# Fitting a nanobody to a cupin surface

The target is a cupin domain-containing protein from Falsiroseomonas: MDRTAFEAALPRAGFTESVGQDLPAGDTTPEHSHNFDARLLILSGSLILESGGTRRSYGPGEVFEVPRDTPHAEIAGATGVSYIAGRRR

The starting binder is a nanobody: EVQLVESGGGLVQTGDSLRLSCAASGSSDPIKNAAWFRQAPGKQRELVARVTSSGSTGYADFAKVRFTISRDTAKQTVYLQMSSLRPEDTAVYYCAVDIAADVYWGQGTQVTVSS

Here is the predicted structure of the unmutated complex.
Amino acid sequence: MDRTAFEAALPRAGFTESVGQDLPAGDTTPEHSHNFDARLLILSGSLILESGGTRRSYGPGEVFEVPRDTPHAEIAGATGVSYIAGRRR
Amino acid sequence: EVQLVESGGGLVQTGDSLRLSCAASGSSDPIKNAAWFRQAPGKQRELVARVTSSGSTGYADFAKVRFTISRDTAKQTVYLQMSSLRPEDTAVYYCAVDIAADVYWGQGTQVTVSS
Repeated sequence: MDRTAFEAALPRAGFTESVGQDLPAGDTTPEHSHNFDARLLILSGSLILESGGTRRSYGPGEVFEVPRDTPHAEIAGATGVSYIAGRRR
Repeated sequence: EVQLVESGGGLVQTGDSLRLSCAASGSSDPIKNAAWFRQAPGKQRELVARVTSSGSTGYADFAKVRFTISRDTAKQTVYLQMSSLRPEDTAVYYCAVDIAADVYWGQGTQVTVSS
């Protein structure tokens, strides 16, 4: 999915705010949860999502969600990661 | 168990060339994204070069004329060709690779460039 289409679809699905993030290789976000639903689009690099004892890798153009109150950790891949995250409260 | 073996470092003179290698073993999954980093004493680790799974490359400004990253998927190996080495290139060089849903880092190989 391209960035323009992703951002255009966010309000219709109730995602009313979004943020861009860049994480360098080796950067991690320890296990946490949030009180909003998140929908992410990977722009470049890769993000490894660790949740429920499993890991999944997401690359450019891939979209995924992290529901509210879901414990997860994030690991930037070997080339870092850039992404946009929509939030639905 | 995936293992990365880095090689090719050493002590060289200003103007010399070196080729660093980073070979992965212990997985049948291919290397996807890969990168080389370096860290000099007292400095933060910095990107040198990267190559994506699609083959696109990127370089730090100090590297883009003198260094070349490449990947040999058949050998599960990532290379950094360094030419025209300078004393300021002295650092420990690390490779990082994506394999499946994991990121692996090498232990580092020392490159020392004397005047």

Numbering runs sequentially along each chain, without an antibody scheme. The target's site combines strand residues Gly26, Ile48, Arg55, Arg56, Ser57, Ile75 and Ala76 with loop residues Ala25, Gly45, Ser46, Gly77, Ala78 and Thr79. The nanobody meets it mainly through CDR3, with help from CDR1, CDR2 and the framework.

All structures and outcomes here are computed, and none has been checked by experiment. Each mutant is made from, and compared with, the best design so far, called the incumbent. Substitutions are always in the nanobody, and the partners they touch belong to the target.

## CDR3 against Ser46 and Arg55

Do Ala96 to Pro and Asp98 to Glu weaken or strengthen binding? In CDR3, Ala96 rests on the target's Ala78, while Asp98 hydrogen-bonds to Ser46 and the Ala78 backbone and lies against Gly77 and Ala78.

Neither: predicted binding is about steady, and the starting design stays. Glu98 keeps both hydrogen bonds and adds one to Ser57, but loses the packing, and Pro96 only grazes Ala78. The binder's Val103 and Trp105 also leave Ile48 and Ala25, respectively. Gains and losses may cancel.

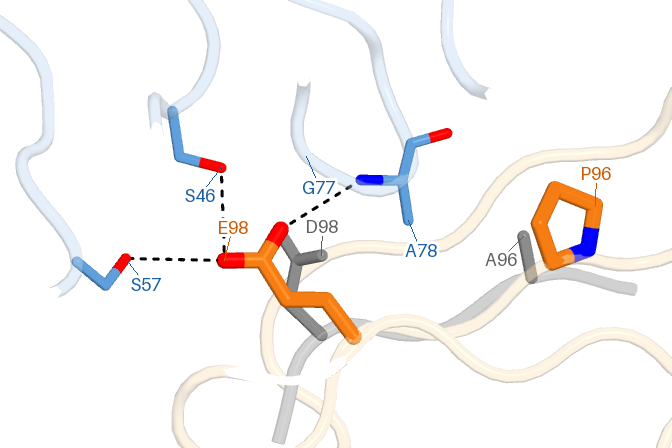
Ala96 to Pro and Asp98 to Glu near Ser46, Ser57 and Ala78, with old side chains gray, new ones orange and target residues blue. These views use one predicted model apiece and draw its polar contacts as dashes; only those that persist from model to model count as bonds in the text.

Is the nanobody a worse binder after Asp102 to Tyr? This CDR3 aspartate forms a salt bridge with the target's Arg55.

No, it is predicted to bind better and becomes the incumbent. Tyr102 packs against Arg55, and the binder's Ala101 gains a backbone hydrogen bond to that arginine, although Val103 and Trp105 again lose Ile48 and Ala25. An aromatic face suits arginine's flat guanidinium group and may be worth more than an exposed salt bridge.

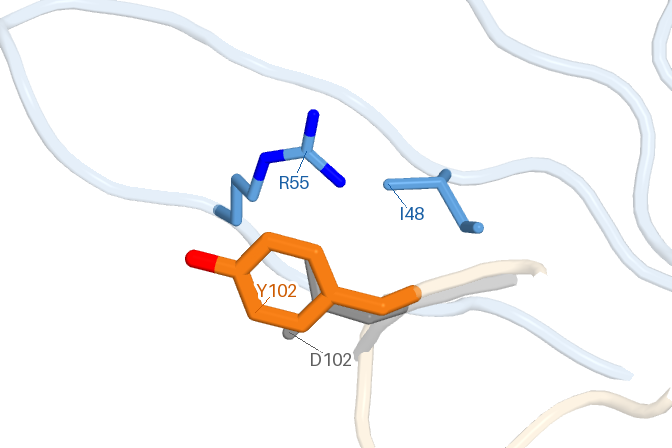
Asp102 to Tyr beside the target's Arg55 and Ile48.

If we introduce Asp98 to Asn and Ala101 to Thr, does binding go down? Asp98 bonds to Ser46 and Ala78, and Ala101 lies against Arg55 and Arg56.

Yes, predicted binding drops sharply, and no reliable complex emerges. Lost charge or added bulk could be responsible, and this pair cannot separate them.

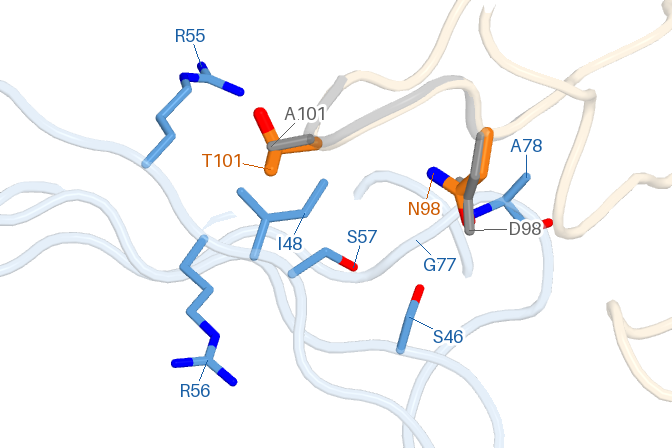
Asp98 to Asn and Ala101 to Thr, overlaid on the incumbent's pose near Ser46, Arg55 and Arg56.

What is the outcome of Asp98 to Glu with Tyr102 to Phe? The old residues engage the target's Ser46 and Ala78, and its Arg55, respectively.

Modelled binding is badly impaired, with no dependable placement. Glu98 was tolerated alongside Pro96 and Asp102, so either the missing hydroxyl matters or glutamate fits poorly in this setting.

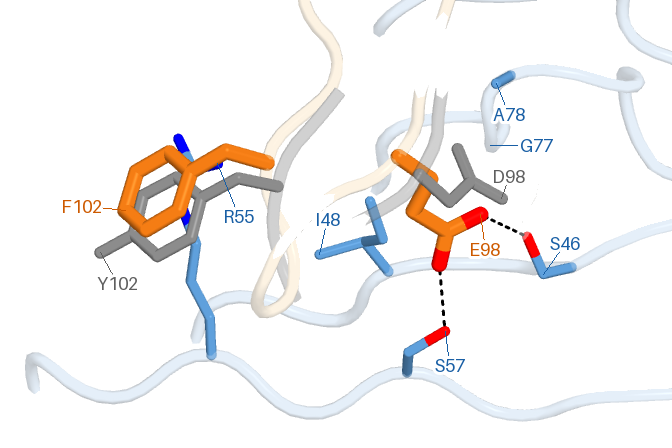
Asp98 to Glu and Tyr102 to Phe near the target's Ser46, Arg55 and Ala78.

## CDR1 and CDR3 around the site

Is Asn33 to Ser with Ala100 to Asn an upgrade? In the incumbent, CDR1's Asn33 hydrogen-bonds to Ser46 and packs against Thr79, while CDR3's Ala100 just brushes Ser57.

No, it is a predicted downgrade. Ser33 hardly reaches Ala78 and Thr79, Asn100 remains marginal, and the binder's Asp98 loses its bond to Ser46. Serine may be too short to support this polar network, though neither substitution is isolated.

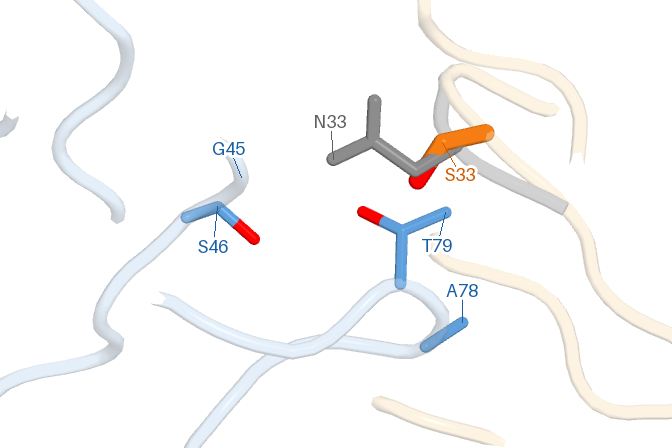
Asn33 to Ser near the target's Ser46, Ala78 and Thr79.

True or false: Asp98 to Asn alone makes a weaker binder? The aspartate bonds to Ser46 and the Ala78 backbone.

True, it is predicted to be much weaker, and its position is uncertain. Asparagine is similar in size but neutral, suggesting that a carboxylate's ability to accept hydrogen bonds matters. This change could by itself explain the earlier loss with Thr101.

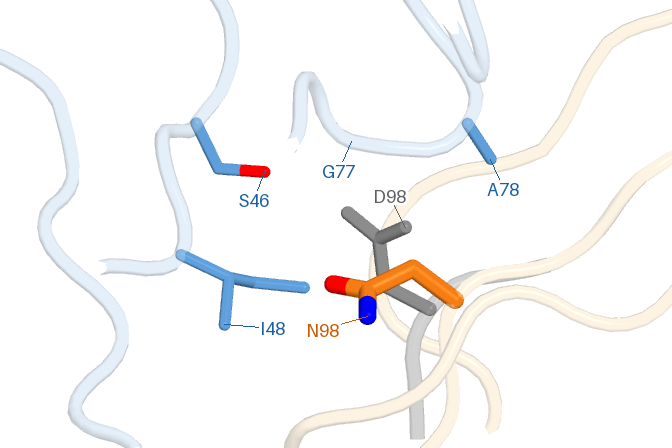
Asp98 to Asn near the target's Ser46, Gly77 and Ala78.

Do Asn33 to Thr and Asp98 to Pro weaken or strengthen binding? Both original residues hydrogen-bond to the target's Ser46.

They greatly weaken predicted binding, leaving no trustworthy arrangement. Proline's side chain cannot hydrogen-bond and restricts the loop, but threonine may share the blame.

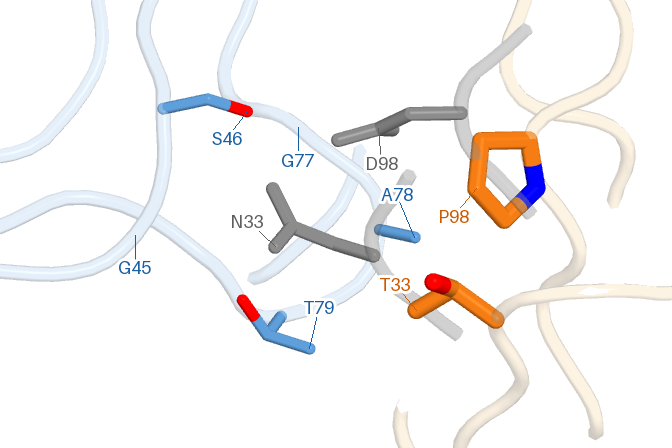
Asn33 to Thr and Asp98 to Pro near the target's Ser46, Ala78 and Thr79.

Is the nanobody a worse binder after Tyr102 to Lys? The tyrosine lies against the target's Arg55.

Yes, it is expected to bind far worse, and it finds no convincing fit. Lysine probably puts positive charge beside the arginine, while offering neither tyrosine's ring nor aspartate's attraction.

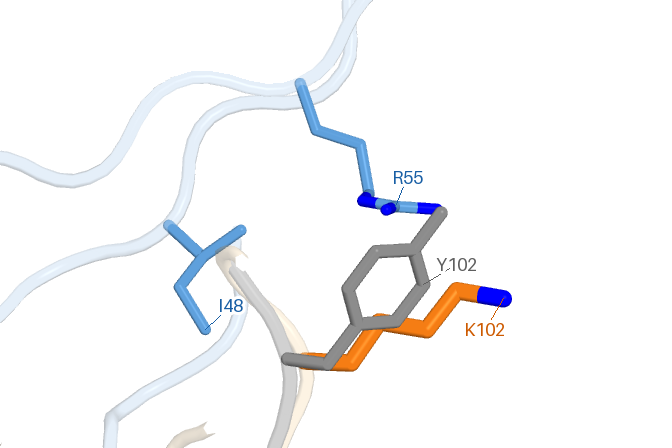
Tyr102 to Lys beside the target's Arg55 and Ile48.

If we introduce Ala35 to Leu and Ala96 to Asn, does binding go down? CDR1's Ala35 lightly touches Ala78 and Thr79, and Ala96 now only skims Ala78.

Yes, computed binding falls steeply, with no clear docking. Such faint contacts explain little, though larger side chains might crowd the target loop or disturb the nanobody's fold.

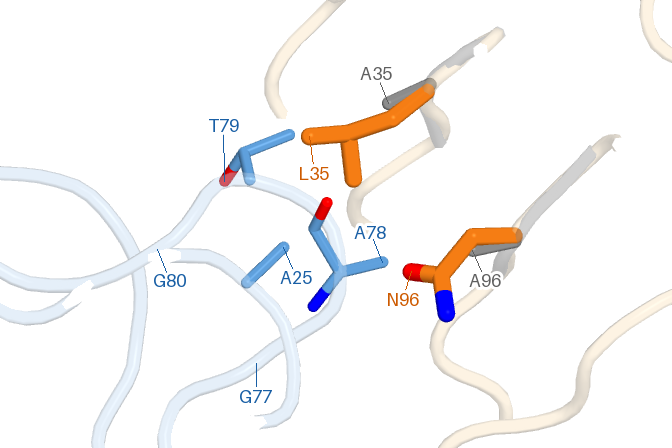
Ala35 to Leu and Ala96 to Asn, overlaid on the incumbent's pose near Ala25, Ala78 and Thr79.

What is the outcome of Asp98 to Thr? The aspartate sits against Gly77 and Ala78, bonding to the Ala78 backbone and Ser46.

Predicted binding is severely impaired, and the complex is poorly defined. Threonine is neutral and shorter in reach, which again points to a need for the carboxylate.

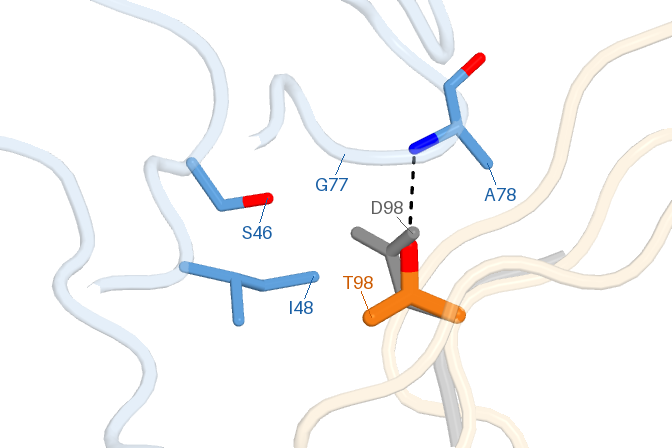
Asp98 to Thr near the target's Ser46, Gly77 and Ala78.

## The Arg55 strand and the Thr79 loop

Is Ala101 to Tyr with Tyr102 to His an upgrade? Both old residues touch the target's Arg55, and Ala101 also touches Arg56.

No, it is a large predicted downgrade, without a credible binding mode. A ring at 101 may crowd the strand, or histidine may cover Arg55 less well.

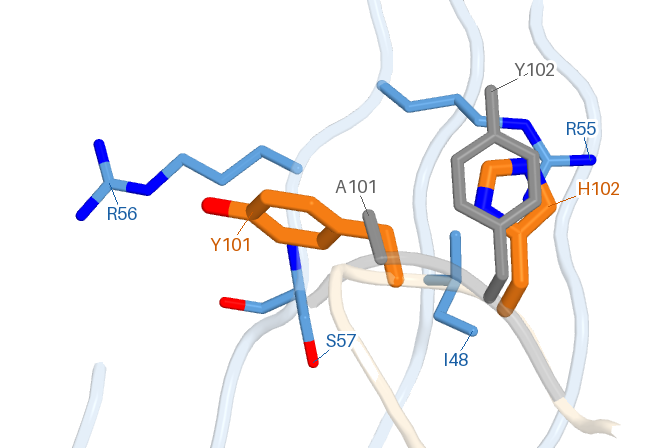
Ala101 to Tyr and Tyr102 to His, overlaid on the incumbent's pose near Arg55 and Arg56.

True or false: Ala101 to Ser with Tyr102 to Leu makes a weaker binder? Ala101's backbone bonds to Arg55, and Tyr102 rests against the same arginine.

True, modelled binding is far weaker and the placement unreliable. Serine adds little bulk, so losing the ring is a plausible cause, but an unproven one.

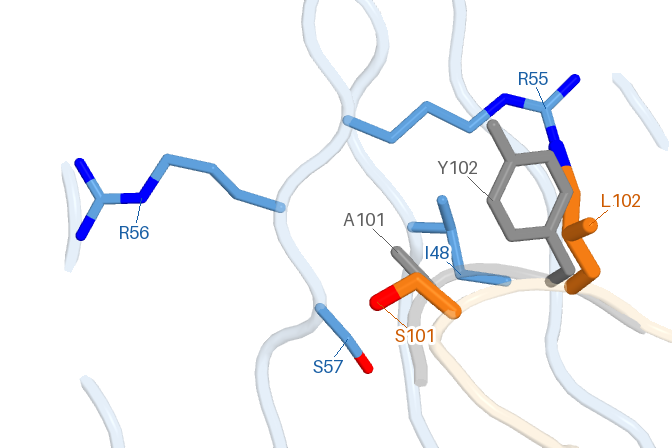
Ala101 to Ser and Tyr102 to Leu near the target's Arg55 and Arg56.

Do Asp98 to Glu and Ala101 to Lys weaken or strengthen binding? Asp98 engages Ser46 and Ala78, while Ala101 lies along Arg55 and Arg56.

They weaken predicted binding heavily, and no firm complex appears. Two target arginines could repel lysine, although Glu98 may also contribute.

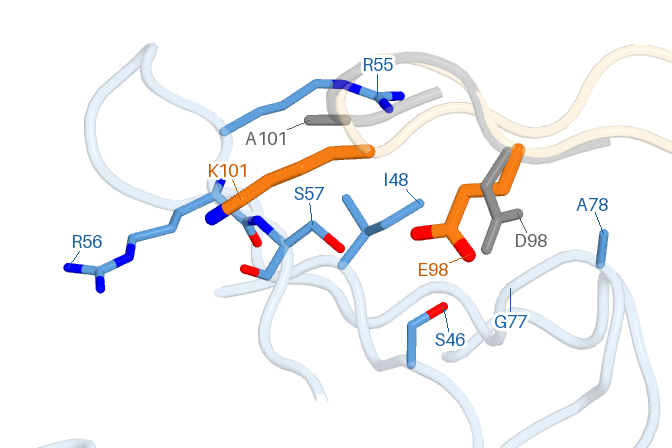
Asp98 to Glu and Ala101 to Lys, overlaid on the incumbent's pose near Ser46, Arg55 and Arg56.

Is the nanobody a worse binder after Ala35 to Pro and Ala101 to Leu? Ala35 grazes Ala78 and Thr79, and Ala101 contacts Arg55 and Arg56.

Yes, it is predicted to bind much worse, with its orientation in doubt. Proline could distort the nanobody's backbone, or leucine could be too large.

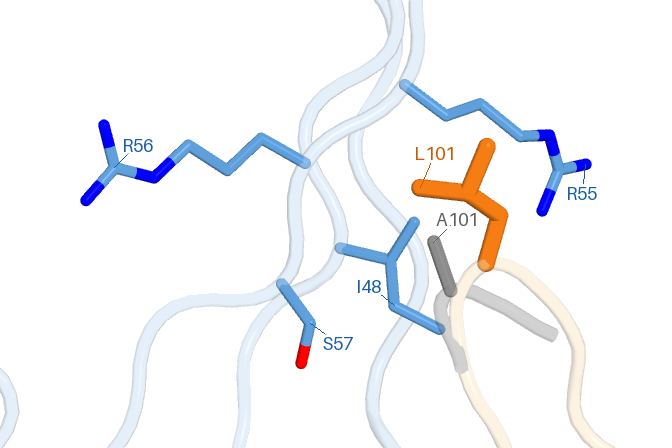
Ala101 to Leu, overlaid on the incumbent's pose near Arg55, Arg56 and Ser57.

If we introduce only Asn33 to Thr, does binding go down? The asparagine bonds to Ser46 and leans on Thr79.

Yes, expected binding plunges, and no pose is convincing. Like serine, threonine lacks the amide's reach, and its branching might explain the greater loss. The earlier pairing with Pro98 therefore cannot be blamed on proline alone.

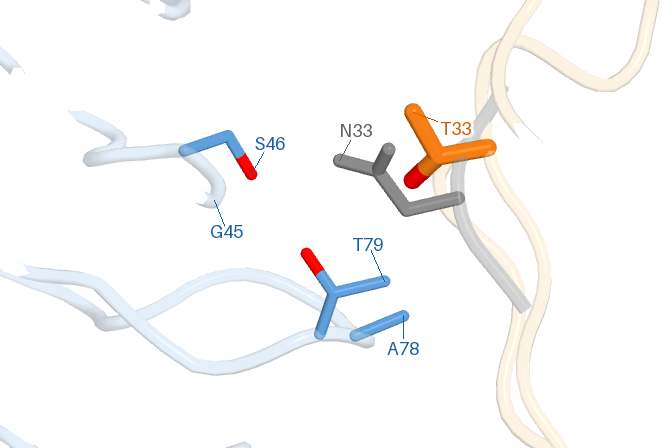
Asn33 to Thr near the target's Ser46 and Thr79.

## The Gly77–Ala78 patch and CDR2

What is the outcome of Tyr102 to His with Val103 to Asp? Tyr102 covers Arg55, and its CDR3 neighbour Val103 packs against Gly77 and Ala78.

Computed binding is greatly impaired, and the docking is uncertain. Burying a charge against this nonpolar patch would be costly, but His102 is never tested alone.

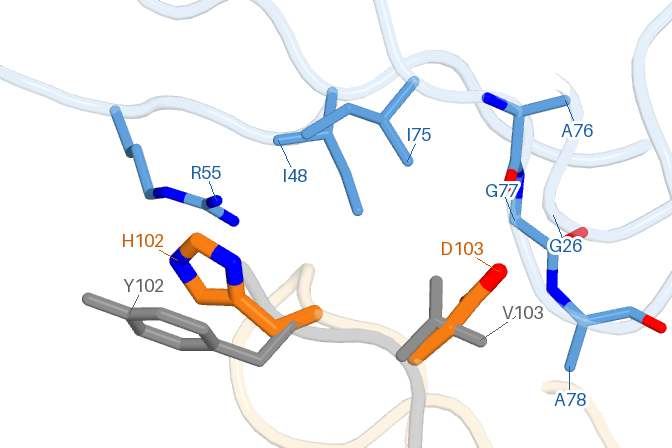
Tyr102 to His and Val103 to Asp, overlaid on the incumbent's pose near Arg55, Gly77 and Ala78.

Is Val51 to Glu with Val103 to Leu an upgrade? CDR2's Val51 scarcely touches Thr79, while Val103 sits on Gly77 and Ala78.

Yes, it is a predicted upgrade, and both substitutions enter the incumbent. Glu51 remains peripheral and Leu103 keeps the same partners. Leucine may fill the patch better, but the contacts do not reveal which change helps.

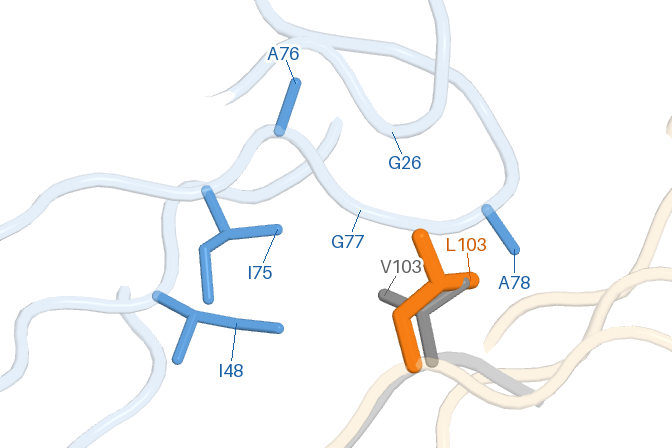
Val103 to Leu near the target's Ile48, Gly77 and Ala78.

True or false: Thr52 to Asp with Gly58 to Asp makes a weaker binder? Neither CDR2 residue has a consistent target contact.

False, predicted binding is stronger, and both are kept. The aspartates make no lasting contact either, but the binder's Arg50 gains a hydrogen bond to the Thr79 backbone. They may help position that arginine indirectly.

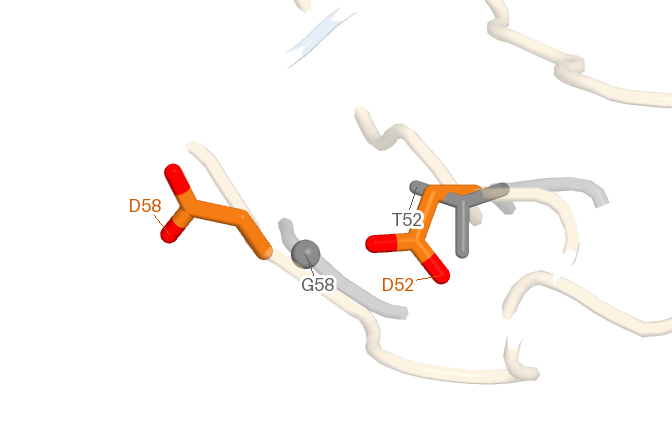
Thr52 to Asp and Gly58 to Asp, with no target residue close enough to draw.

## What this surface asks of a binder

The best design overall carries Glu51, Asp52, Asp58, Tyr102 and Leu103: EVQLVESGGGLVQTGDSLRLSCAASGSSDPIKNAAWFRQAPGKQRELVAREDSSGSTDYADFAKVRFTISRDTAKQTVYLQMSSLRPEDTAVYYCAVDIAAYLYWGQGTQVTVSS

Its predicted binding is far better than the starting design's, though confidence in the modelled interface is only moderate.

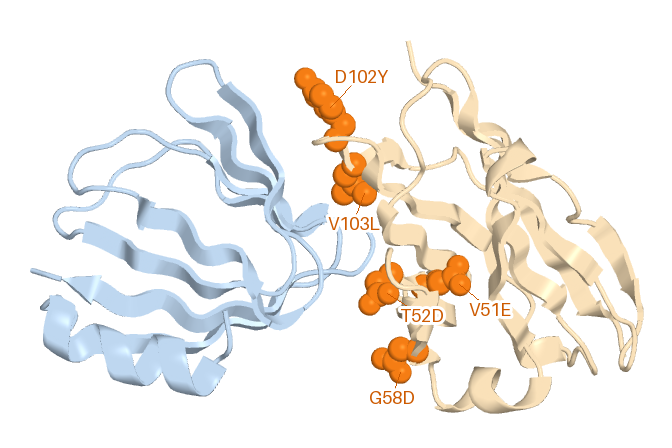
The final complex, with the target pale blue, the binder pale orange and side chains that differ from the start as orange spheres.

The predictions favor a binder with Asp98 bonding to the target's Ser46 and Ala78 backbone, Tyr102 against Arg55, and a nonpolar side chain such as Leu103 on Gly77 and Ala78. They favor keeping Asn33 and Arg50 beside Thr79, with acidic CDR2 residues nearby, while the framework's Phe37 and Trp105 rest on Ala25. Small alanines at binder positions 35, 96 and 101 look safest, although these were only changed in pairs.

The clearest things to avoid in the binder, each predicted to be very damaging alone, are Asn or Thr at 98, Thr at 33 and Lys at 102. With less certainty, the predictions also discourage bulk at 101 and a negative charge at 103.